# Designing an antibody Fv against a protein of Pseudomonas prophage PssSM-01

Target, from Pseudomonas prophage PssSM-01: MSKITIKLELDELQAQHYLLWLTSQYEVTMADIWYSDRYRNVPSGQRAPKVLEDLPYLAGICKTRSELKKQLVVTAAEHVQ

Starting Fv, with heavy (HC) and light (LC) chains each numbered sequentially: VH: EVQLVESGGGLVQPGGSLRLSCAASGFTISSHDMSWVRQAPGKGLEWVSVIGRKGDTQYADSVKGRFTISRHNSKNTLYLQMNSLRAEDTAVYYCARRHSAMNVWGQGTTVTVSS VL: DIVMTQSPSFLSASVGDRVTITCRASQGSIFDDTAWYQQKPGKAPKLLIYADILLNSGVPSRFSGSGSGTEFTLTISSLQPEDFATYYCQQSDGGMALTFGQGTKLEIK

Folding the sequences together gives this model.
């Protein structure tokens, strides 16, 4: 399957607010599904792949959150210097 | 203004039962994931149980089958029914609200299981 | 199934020092988030950091989180007398079943 790469530039405030909003959406979604009847008895090591198969948009949310976290830590370190 | 207050701890013999209560104020418990976390004397934190907004529950293996988490929405109160208590259940029991992580904690209630 | 291992288990430092505490997960997934808690003797834990890097409301900015994958850090940039406490990391498995690290006791010289 082909991979799609997207490059965006956000200023620090935009990135911080987007991470906060994405984190809120992620938490609401996971609270609704993770212990639901469909997944509650799936061992935790196997549950994530099943959720991603059923709801592939969660990979987009998680990967975007991960990159925002990474870039915000890098930016904070540069300001201290 | 947001508070959690535990009660119902005490001294109980092995094999006995206790029901812990956690009264919430400043928010509606049915709108959040609610959890019990315990801490044995001199030890670290151990997650015990969770009840989700939709009423779905999970338990740590060490308490599964013996403990039951529940809530009473009109009383805004979380419960932990503990049956078949063992010495290793001796701990301070905290209730906690989860929003992202456990962002609101009670001060805890002490359960001692001893002869 | 996730085991969280903190290092060091015990740390002694002076006011003004930069302190770093590390937490390692035995495995990770893209759903895992790490949180950090402070606990003082006789008191309930207090949330410092959630979602790996986000500072909880009211927490001083000298506290910061970083890391990814299976290794995460809590940093106190300039240690204050009130920071004497035990620190716990915690990782979720995508939900409410949360595993705590064994704790790091921080003493002020």
């Amino acid at each position: 399957m082909s991979k799609i790469t997207i490059k965006l530039e956000l200023d620090e405030l935009q990135a911080q607010h987007y991470l906060l909003w994405l984190t809120s959406q992620y938490e609401v979604t996971m609270a609704d599904i993770w212990y639901s009847d469909r997944y509650r008895n799936v061992p935790s090591g196997q549950r994530a792949p099943k959720v991603l198969e059923d709801l592939p948009y969660l990979a987009g949310i998680c990967k975007t959150r991960s990159e925002l976290k990474k870039q915000l830590v890098v930016t904070a370190a540069e300001h201290v210097q | 203004e947001v508070q959690l207050v535990e009660s119902g701890g005490g001294l109980v013999q092995p094999g006995g039962s206790l029901r812990l209560s956690c009264a919430a104020s400043g928010f509606t418990i049915s709108s959040h994931d609610m959890s019990w976390v315990r801490q044995a004397p001199g030890k670290g934190l151990e997650w015990v149980s969770v009840i989700g907004r939709k009423g779905d529950t999970q338990y740590a293996d060490s308490v599964k089958g013996r403990f039951t988490i529940s809530r009473h929405n009109s009383k805004n109160t979380l419960y932990l029914q503990m049956n078949s208590l063992r010495a290793e259940d001796t701990a301070v029991y905290y209730c906690a609200r989860r929003h992202s992580a456990m962002n609101v904690w009670g001060q805890g209630t002490t359960v001692t299981v001893s002869s | 199934d996730i085991v969280m291992t903190q290092s060091p288990s015990f740390l002694s430092a002076s006011v003004g020092d930069r302190v770093t505490i590390t937490c390692r997960a035995s495995q990770g997934s893209i759903f895992d988030d790490t949180a950090w808690y402070q606990q003082k003797p006789g008191k309930a834990p207090k949330l410092l950091i959630y979602a790996d890097i986000l500072l909880n409301s009211g927490v001083p900015s000298r506290f910061s989180g970083s890391g990814s994958g299976t290794e995460f850090t809590l940093t106190i940039s300039s240690l204050q007398p009130e920071d004497f406490a035990t620190y716990y990391c915690q990782q979720s498995d995508g939900g409410m079943a949360l595993t705590f690290g064994q704790g790091t006791k921080l003493e002020i010289k």

All structures and outcomes here are model predictions, and none has been tested experimentally.

## 1. HC p.Val50Ile, LC p.Phe31Leu and LC p.Gly94Thr

HC Val50, in CDR-H2, rests against target Tyr35. LC Phe31, in CDR-L1, fills a hydrophobic pocket formed by target Tyr26, Met30, Trp34, Ala48, Val51, Leu52, Leu58 and Cys62. LC Gly94, in CDR-L3, grazes target Met30 and Trp34.

This variant is predicted to be a far worse binder than the parent sequence (the best design so far, here the starting Fv). The model cannot place it reliably on the target, so neither a specific contact nor a single change can be blamed.

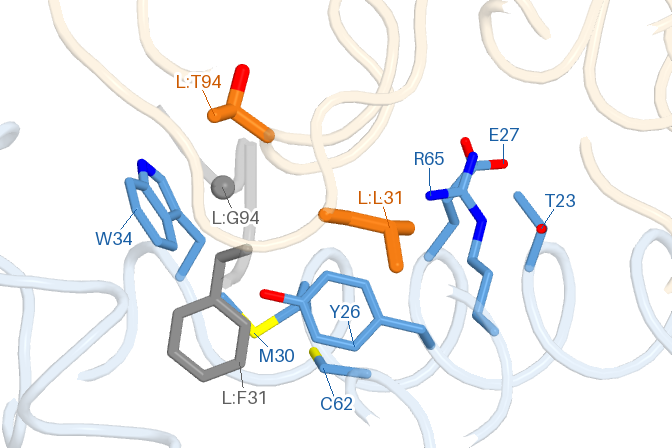
LC p.Phe31Leu and LC p.Gly94Thr, with old side chains in gray, new ones in orange, and target residues including Tyr26, Met30 and Trp34 in blue. Here and below, any dashes link polar atoms that lie close in one sampled model; the description keeps to bonds found in a majority of the models.

## 2. LC p.Phe31Ile

Besides filling the pocket, LC Phe31 makes a backbone hydrogen bond to target Tyr26. This CDR-L1 change weakens predicted binding.

Isoleucine reaches only target Tyr26, the pose shifts, and LC Asp33 loses its salt bridge to target Arg65. Hydrophobicity alone seems insufficient: a short, branched side chain probably cannot fill the space that the ring does.

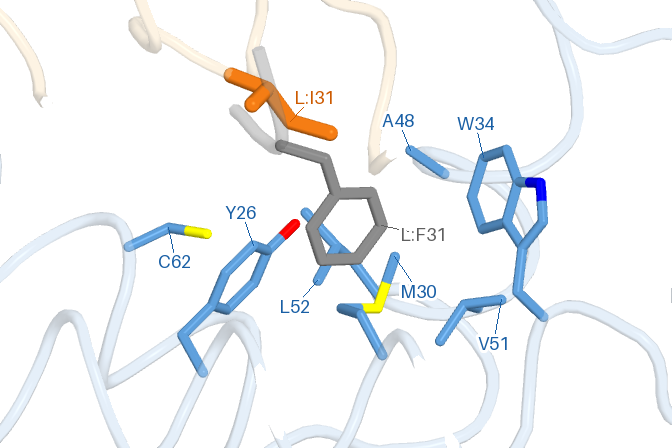
LC p.Phe31Ile with target residues including Tyr26, Met30, Trp34 and Leu52.

## 3. HC p.Arg53Lys, HC p.Gln58Tyr and LC p.Asp93Asn

In CDR-H2, HC Arg53 forms a salt bridge with target Asp32, while HC Gln58 lies against target Tyr35 and hydrogen-bonds to the backbone of target Arg40. LC Asp93, in CDR-L3, brushes target Trp34. If these changes go ahead, the parent sequence is expected to remain the better binder.

HC Lys53 and LC Asn93 hold no stable contact, and HC Tyr58 only skims target Ala31. The weakened CDR-H2 contacts may explain the result, though the changes cannot be separated.

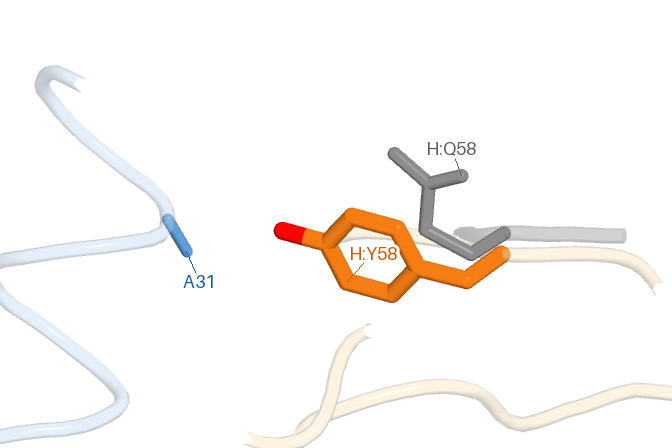
HC p.Gln58Tyr near target Ala31, with the old binder superimposed on the new pose.

## 4. HC p.Gly52Thr

HC Gly52, in CDR-H2, has no lasting contact with the target. With threonine here, the prediction is a better binder than the parent sequence.

The new side chain sits against target Tyr35, probably filling spare room beside a ring that HC Val50 and HC Asp56 already touch. The change is carried forward.

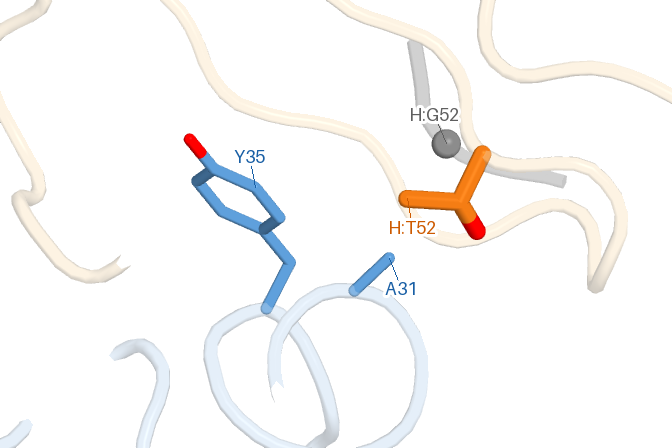
HC p.Gly52Thr with target Ala31 and Tyr35.

## 5. LC p.Asp52Thr

LC Asp52, in CDR-L2, lies against target Lys69 and forms a salt bridge with it. This change within the binding region disfavors modelled binding.

Neutral threonine hardly reaches the lysine, and LC Phe31 loses part of its hold on the pocket. Loss of the charge pair is the likely cause.

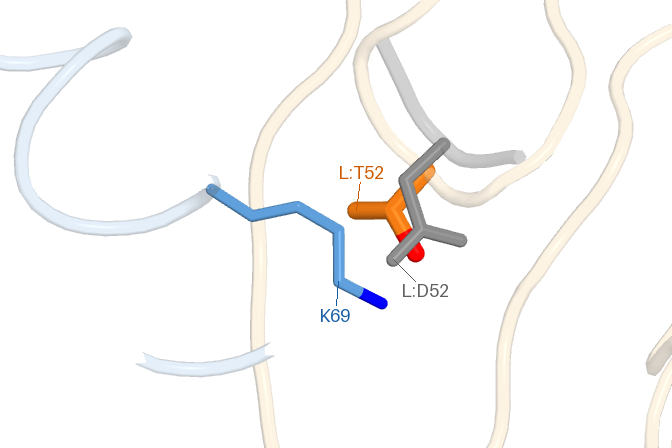
LC p.Asp52Thr with target Lys69.

## 6. HC p.Gln58Asn, HC p.Ala101Gly and LC p.Ile30Pro

HC Gln58 touches target Tyr35, and HC Ala101, in CDR-H3, has no stable contact. LC Ile30, in CDR-L1, leans on target Leu52 and Cys62. Against the target, this variant is computed to perform better than the parent sequence.

HC Asn58 keeps the contact with target Tyr35 and adds a hydrogen bond to it. HC Gly101 grazes target Glu27, and LC Pro30 meets target Ala48 and Cys62. The hydrogen bond may help, as may a stiffer loop beside LC Phe31, but neither effect is isolated. All three changes are carried forward.

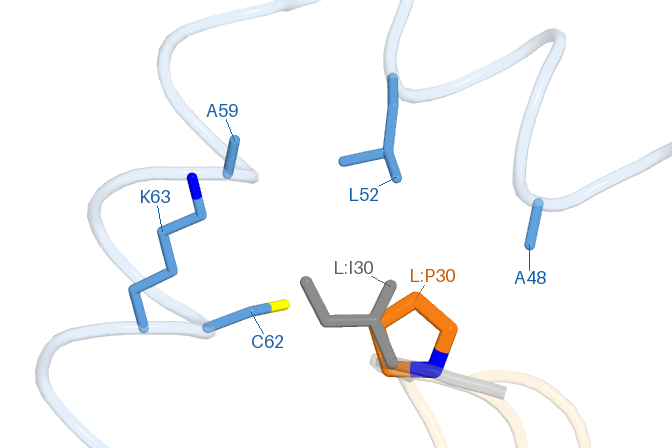
LC p.Ile30Pro with target residues including Ala48, Leu52 and Cys62.

## 7. LC p.Phe31Asp, LC p.Asp33Asn and LC p.Ile53Val

LC Phe31 occupies the pocket, and nearby LC Asp33 forms salt bridges with target Arg65 and Lys69. LC Ile53, in CDR-L2, nestles among target Leu19, Lys69, Leu72 and Val73. The variant is predicted to be a worse binder than the parent sequence.

LC Asp31 pairs with target Arg65 but keeps only Tyr26 from the pocket. LC Asn33 hydrogen-bonds to target Glu27 in place of the salt bridges, and LC Val53 loses the target leucines. Any of these losses could contribute.

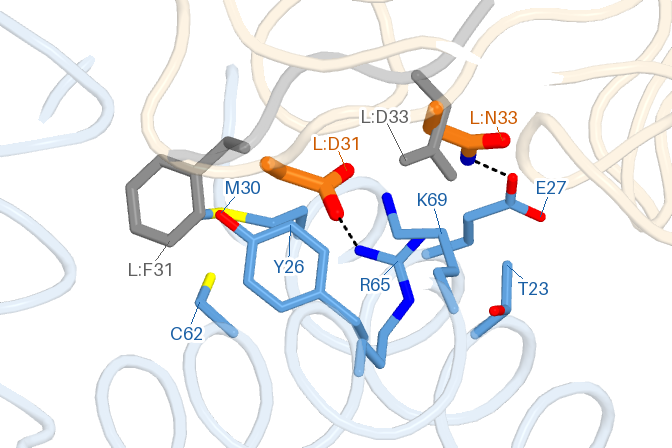
LC p.Phe31Asp and LC p.Asp33Asn with target residues including Tyr26, Glu27, Arg65 and Lys69.

## 8. LC p.Phe31Asp

Here only the pocket-filling ring of LC Phe31 is replaced. This aromatic-to-acidic change weakens predicted binding.

Aspartate touches only target Tyr26. This change is sufficient to do harm without the other two in variant 7, probably because a small, charged group suits a nonpolar cavity poorly.

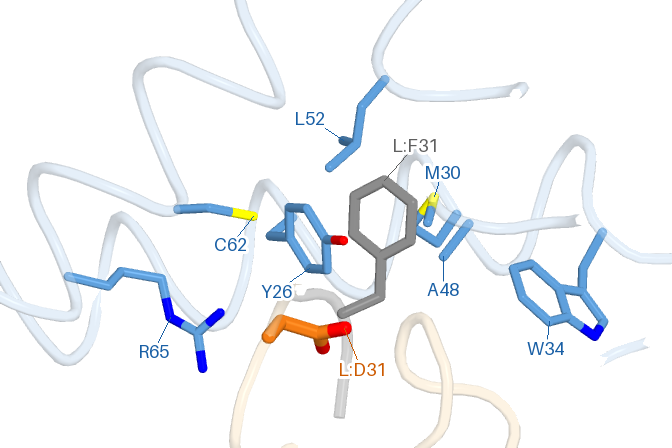
LC p.Phe31Asp with target residues including Tyr26, Met30, Trp34 and Cys62.

## 9. LC p.Asp52Thr

In the updated parent sequence, LC Asp52 still forms its salt bridge with target Lys69. If threonine goes in, the parent sequence is expected to be the better binder.

Contact with the lysine again becomes marginal, and new polar contacts elsewhere do not compensate. The same result in two backgrounds suggests that the negative charge matters.

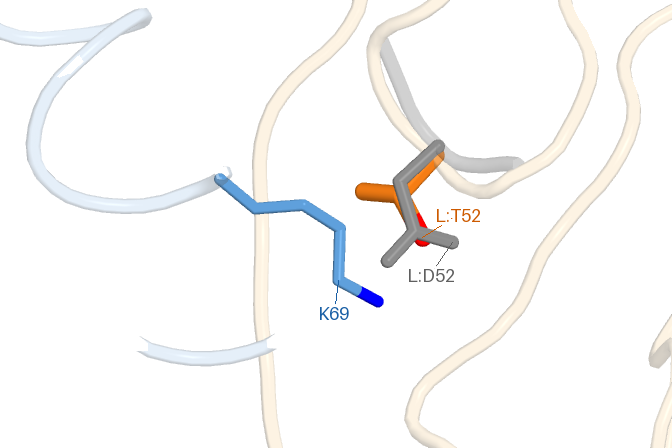
LC p.Asp52Thr beside target Lys69.

## 10. LC p.Gly95Ile

LC Gly95, in CDR-L3, lightly touches target Tyr26. With isoleucine here, the prediction is a far poorer binder than the parent sequence.

The new side chain presses on target Tyr26, Glu27 and Met30. However, LC Asp33 loses its salt bridges to target Arg65 and Lys69, and HC Val50 leaves target Tyr35. The added bulk probably displaces more valuable interactions than it creates.

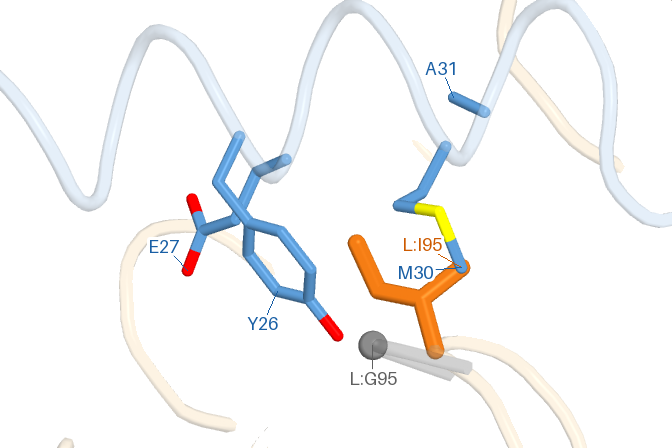
LC p.Gly95Ile with target Tyr26, Glu27, Met30 and Ala31.

## 11. HC p.Arg53Pro

In this parent sequence, HC Arg53 only skims target Val28 and Ala31. Proline in this part of CDR-H2 disfavors modelled binding.

It still grazes target Ala31, but HC Lys54 loses target Asp32, and HC Ser100 loses a hydrogen bond to target Glu27. Proline's constrained backbone may disturb the loop and its neighbors.

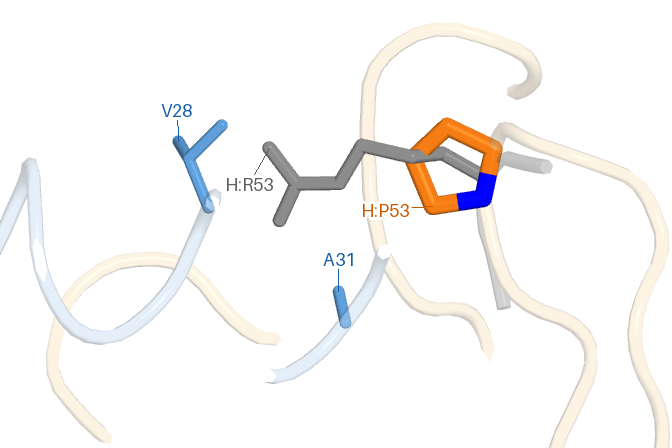
HC p.Arg53Pro with target Val28 and Ala31.

## 12. LC p.Gly94Ala

LC Gly94 makes faint contact with target Tyr26, Met30 and Trp34. Against the target, the alanine variant is computed to perform worse than the parent sequence.

The methyl group settles on target Met30 and Trp34, while LC Pro30 loses target Ala48. This position may need glycine's small size or backbone freedom, which would also fit the threonine-containing variant 1.

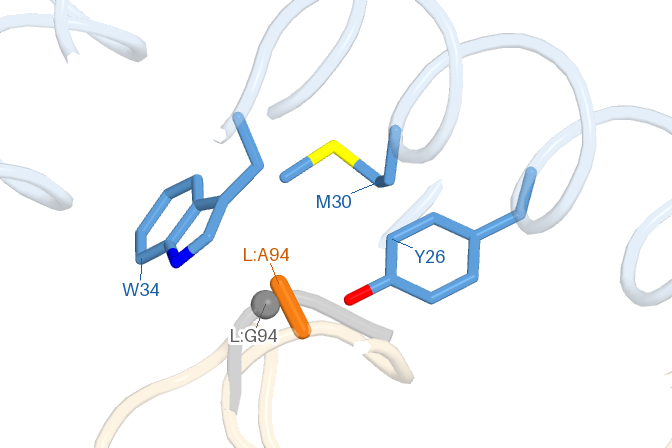
LC p.Gly94Ala with target Tyr26, Met30 and Trp34.

## 13. HC p.Asp33Met

HC Asp33, in CDR-H1, just reaches target Ala31. The methionine variant is predicted to be a worse binder than the parent sequence.

Methionine makes fuller contact with target Ala31, and HC Arg53 gains a salt bridge to target Asp32. These contacts do not explain the decline.

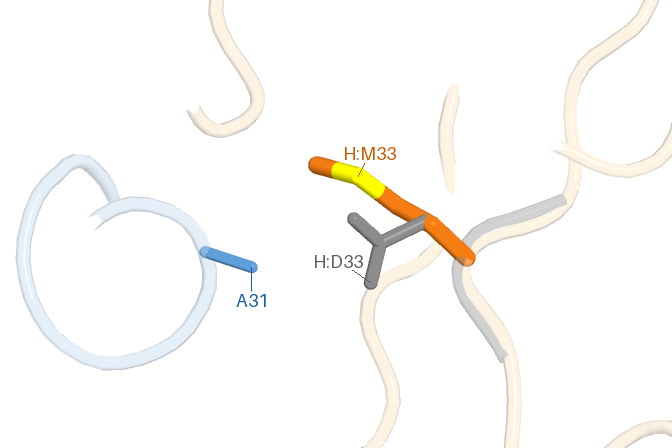
HC p.Asp33Met with target Ala31.

## 14. HC p.Thr57Val

HC Thr57 hydrogen-bonds through its backbone to target Arg40. This CDR-H2 change leaves predicted binding about as it is.

The similarly shaped valine keeps that bond, so the threonine hydroxyl appears dispensable. The change is not carried forward.

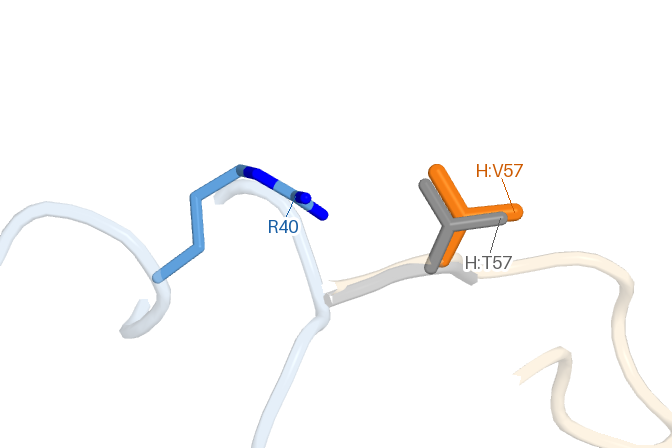
HC p.Thr57Val with target Arg40.

## 15. HC p.Lys54Val, LC p.Asp33Asn and LC p.Ile53Val

HC Lys54, in CDR-H2, lies against target Asp32. LC Asp33 pairs with target Arg65 and Lys69, and LC Ile53 touches target Leu19, Lys69, Leu72 and Val73. If these changes go ahead, the parent sequence is expected to stay the better binder.

HC Val54 keeps its contact, but LC Asn33 trades the salt bridges for a hydrogen bond to target Glu27, and LC Val53 retains only target Lys69. Lost charge pairing and reduced hydrophobic contact are both plausible causes.

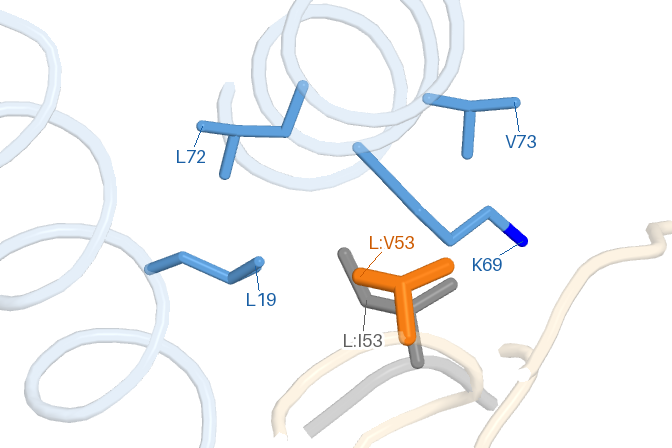
LC p.Ile53Val with target Leu19, Lys69, Leu72 and Val73.

## 16. LC p.Leu54Phe

LC Leu54, in CDR-L2, rests on target Leu19 and Leu20. Phenylalanine within this binding region disfavors modelled binding.

The ring reaches the same leucines, but LC Ile53 loses target Leu19 and LC Asp93 no longer lies against target Trp34. The larger side chain may disturb the fit without finding new partners.

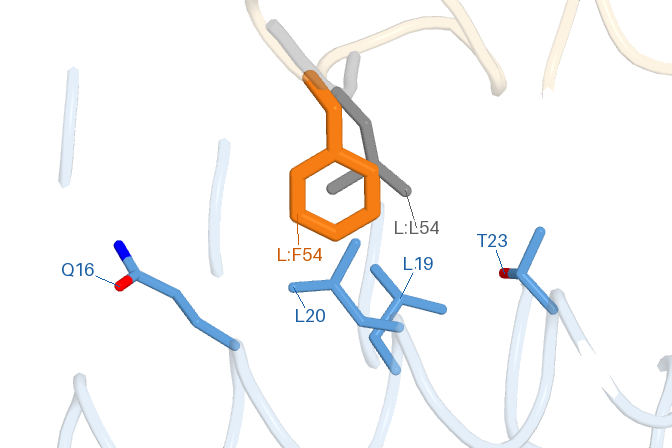
LC p.Leu54Phe with target Gln16, Leu19, Leu20 and Thr23.

## 17. LC p.Asp93Leu

In this parent sequence, LC Asp93 sits against target Trp34 and hydrogen-bonds to it and to target Tyr35. With leucine here, predicted binding is roughly on par with the parent sequence.

Leucine exchanges the hydrogen bonds for nonpolar contact with target Met30 and Trp34, apparently an even trade. The change is not carried forward.

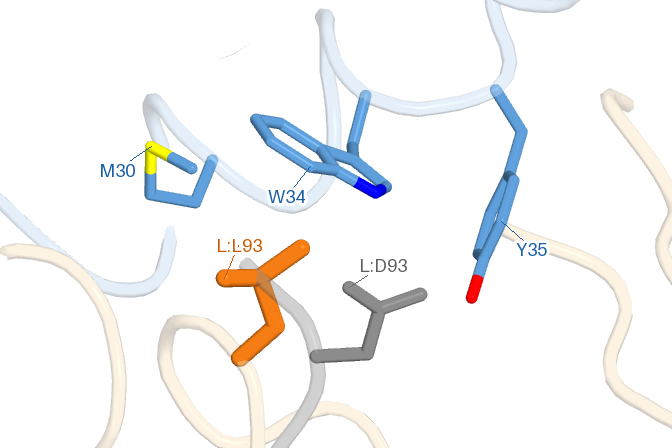
LC p.Asp93Leu with target Met30, Trp34 and Tyr35.

## 18. HC p.His99Pro, HC p.Met102Lys and LC p.Ile53Val

In CDR-H3, HC His99 brushes target Glu27 and HC Met102 has no stable contact. LC Ile53 sits among target Leu19, Lys69, Leu72 and Val73. Against the target, this variant is computed to perform worse than the parent sequence.

The HC positions keep much the same contacts, while LC Val53 touches only target Lys69. Every variant with this valine fares worse, but it is never tested alone, and an altered CDR-H3 could also contribute.

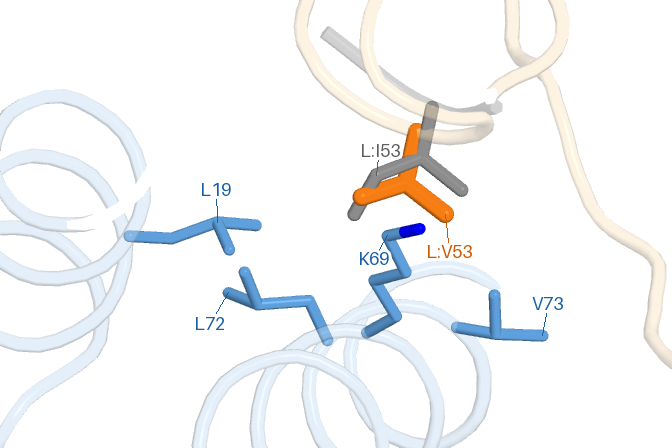
LC p.Ile53Val beside target Leu19, Lys69, Leu72 and Val73.

## The best design

Final Fv: VH: EVQLVESGGGLVQPGGSLRLSCAASGFTISSHDMSWVRQAPGKGLEWVSVITRKGDTNYADSVKGRFTISRHNSKNTLYLQMNSLRAEDTAVYYCARRHSGMNVWGQGTTVTVSS VL: DIVMTQSPSFLSASVGDRVTITCRASQGSPFDDTAWYQQKPGKAPKLLIYADILLNSGVPSRFSGSGSGTEFTLTISSLQPEDFATYYCQQSDGGMALTFGQGTKLEIK

The best design is variant 6, which carries HC p.Gly52Thr, HC p.Gln58Asn, HC p.Ala101Gly and LC p.Ile30Pro. It is predicted to bind far better than the starting Fv, with moderate confidence in the modelled interface.

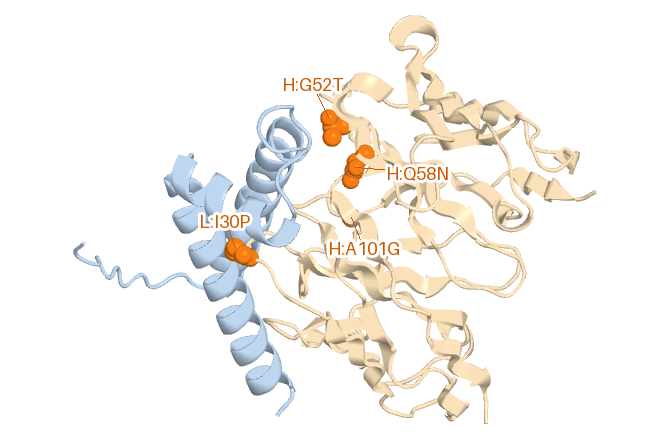
The final complex, with the target in pale blue, the binder in pale orange, and side chains that differ from the start as orange spheres.

## What this target wants from a binder

On the light chain, the predictions favor phenylalanine at LC 31, filling the pocket around target Tyr26, Met30 and Trp34. They favor an acidic side chain at LC 52 for target Lys69, and leucine over phenylalanine at LC 54 for target Leu19 and Leu20. Aspartate at LC 33, facing target Arg65 and Lys69, and isoleucine at LC 53, on the neighboring hydrophobic patch, also appear preferred, although that evidence comes from combined changes.

On the heavy chain, they favor compact side chains around target Tyr35, with threonine over glycine at HC 52 the only isolated gain. HC Asn58, HC Gly101 and LC Pro30 are supported as a set. In the final model, HC Arg98 and HC Ser100 provide charged and polar partners for target Glu27. There is some latitude at HC 57, which accepts valine, and at LC 93, which accepts leucine.

The predictions argue against smaller or charged residues at LC 31, added bulk at LC Gly94 and LC Gly95, proline at HC 53 and methionine at HC 33. They favor adding contact only where the pocket packing and the salt bridges to target Arg65 and Lys69 stay intact, and even then a gain is not assured.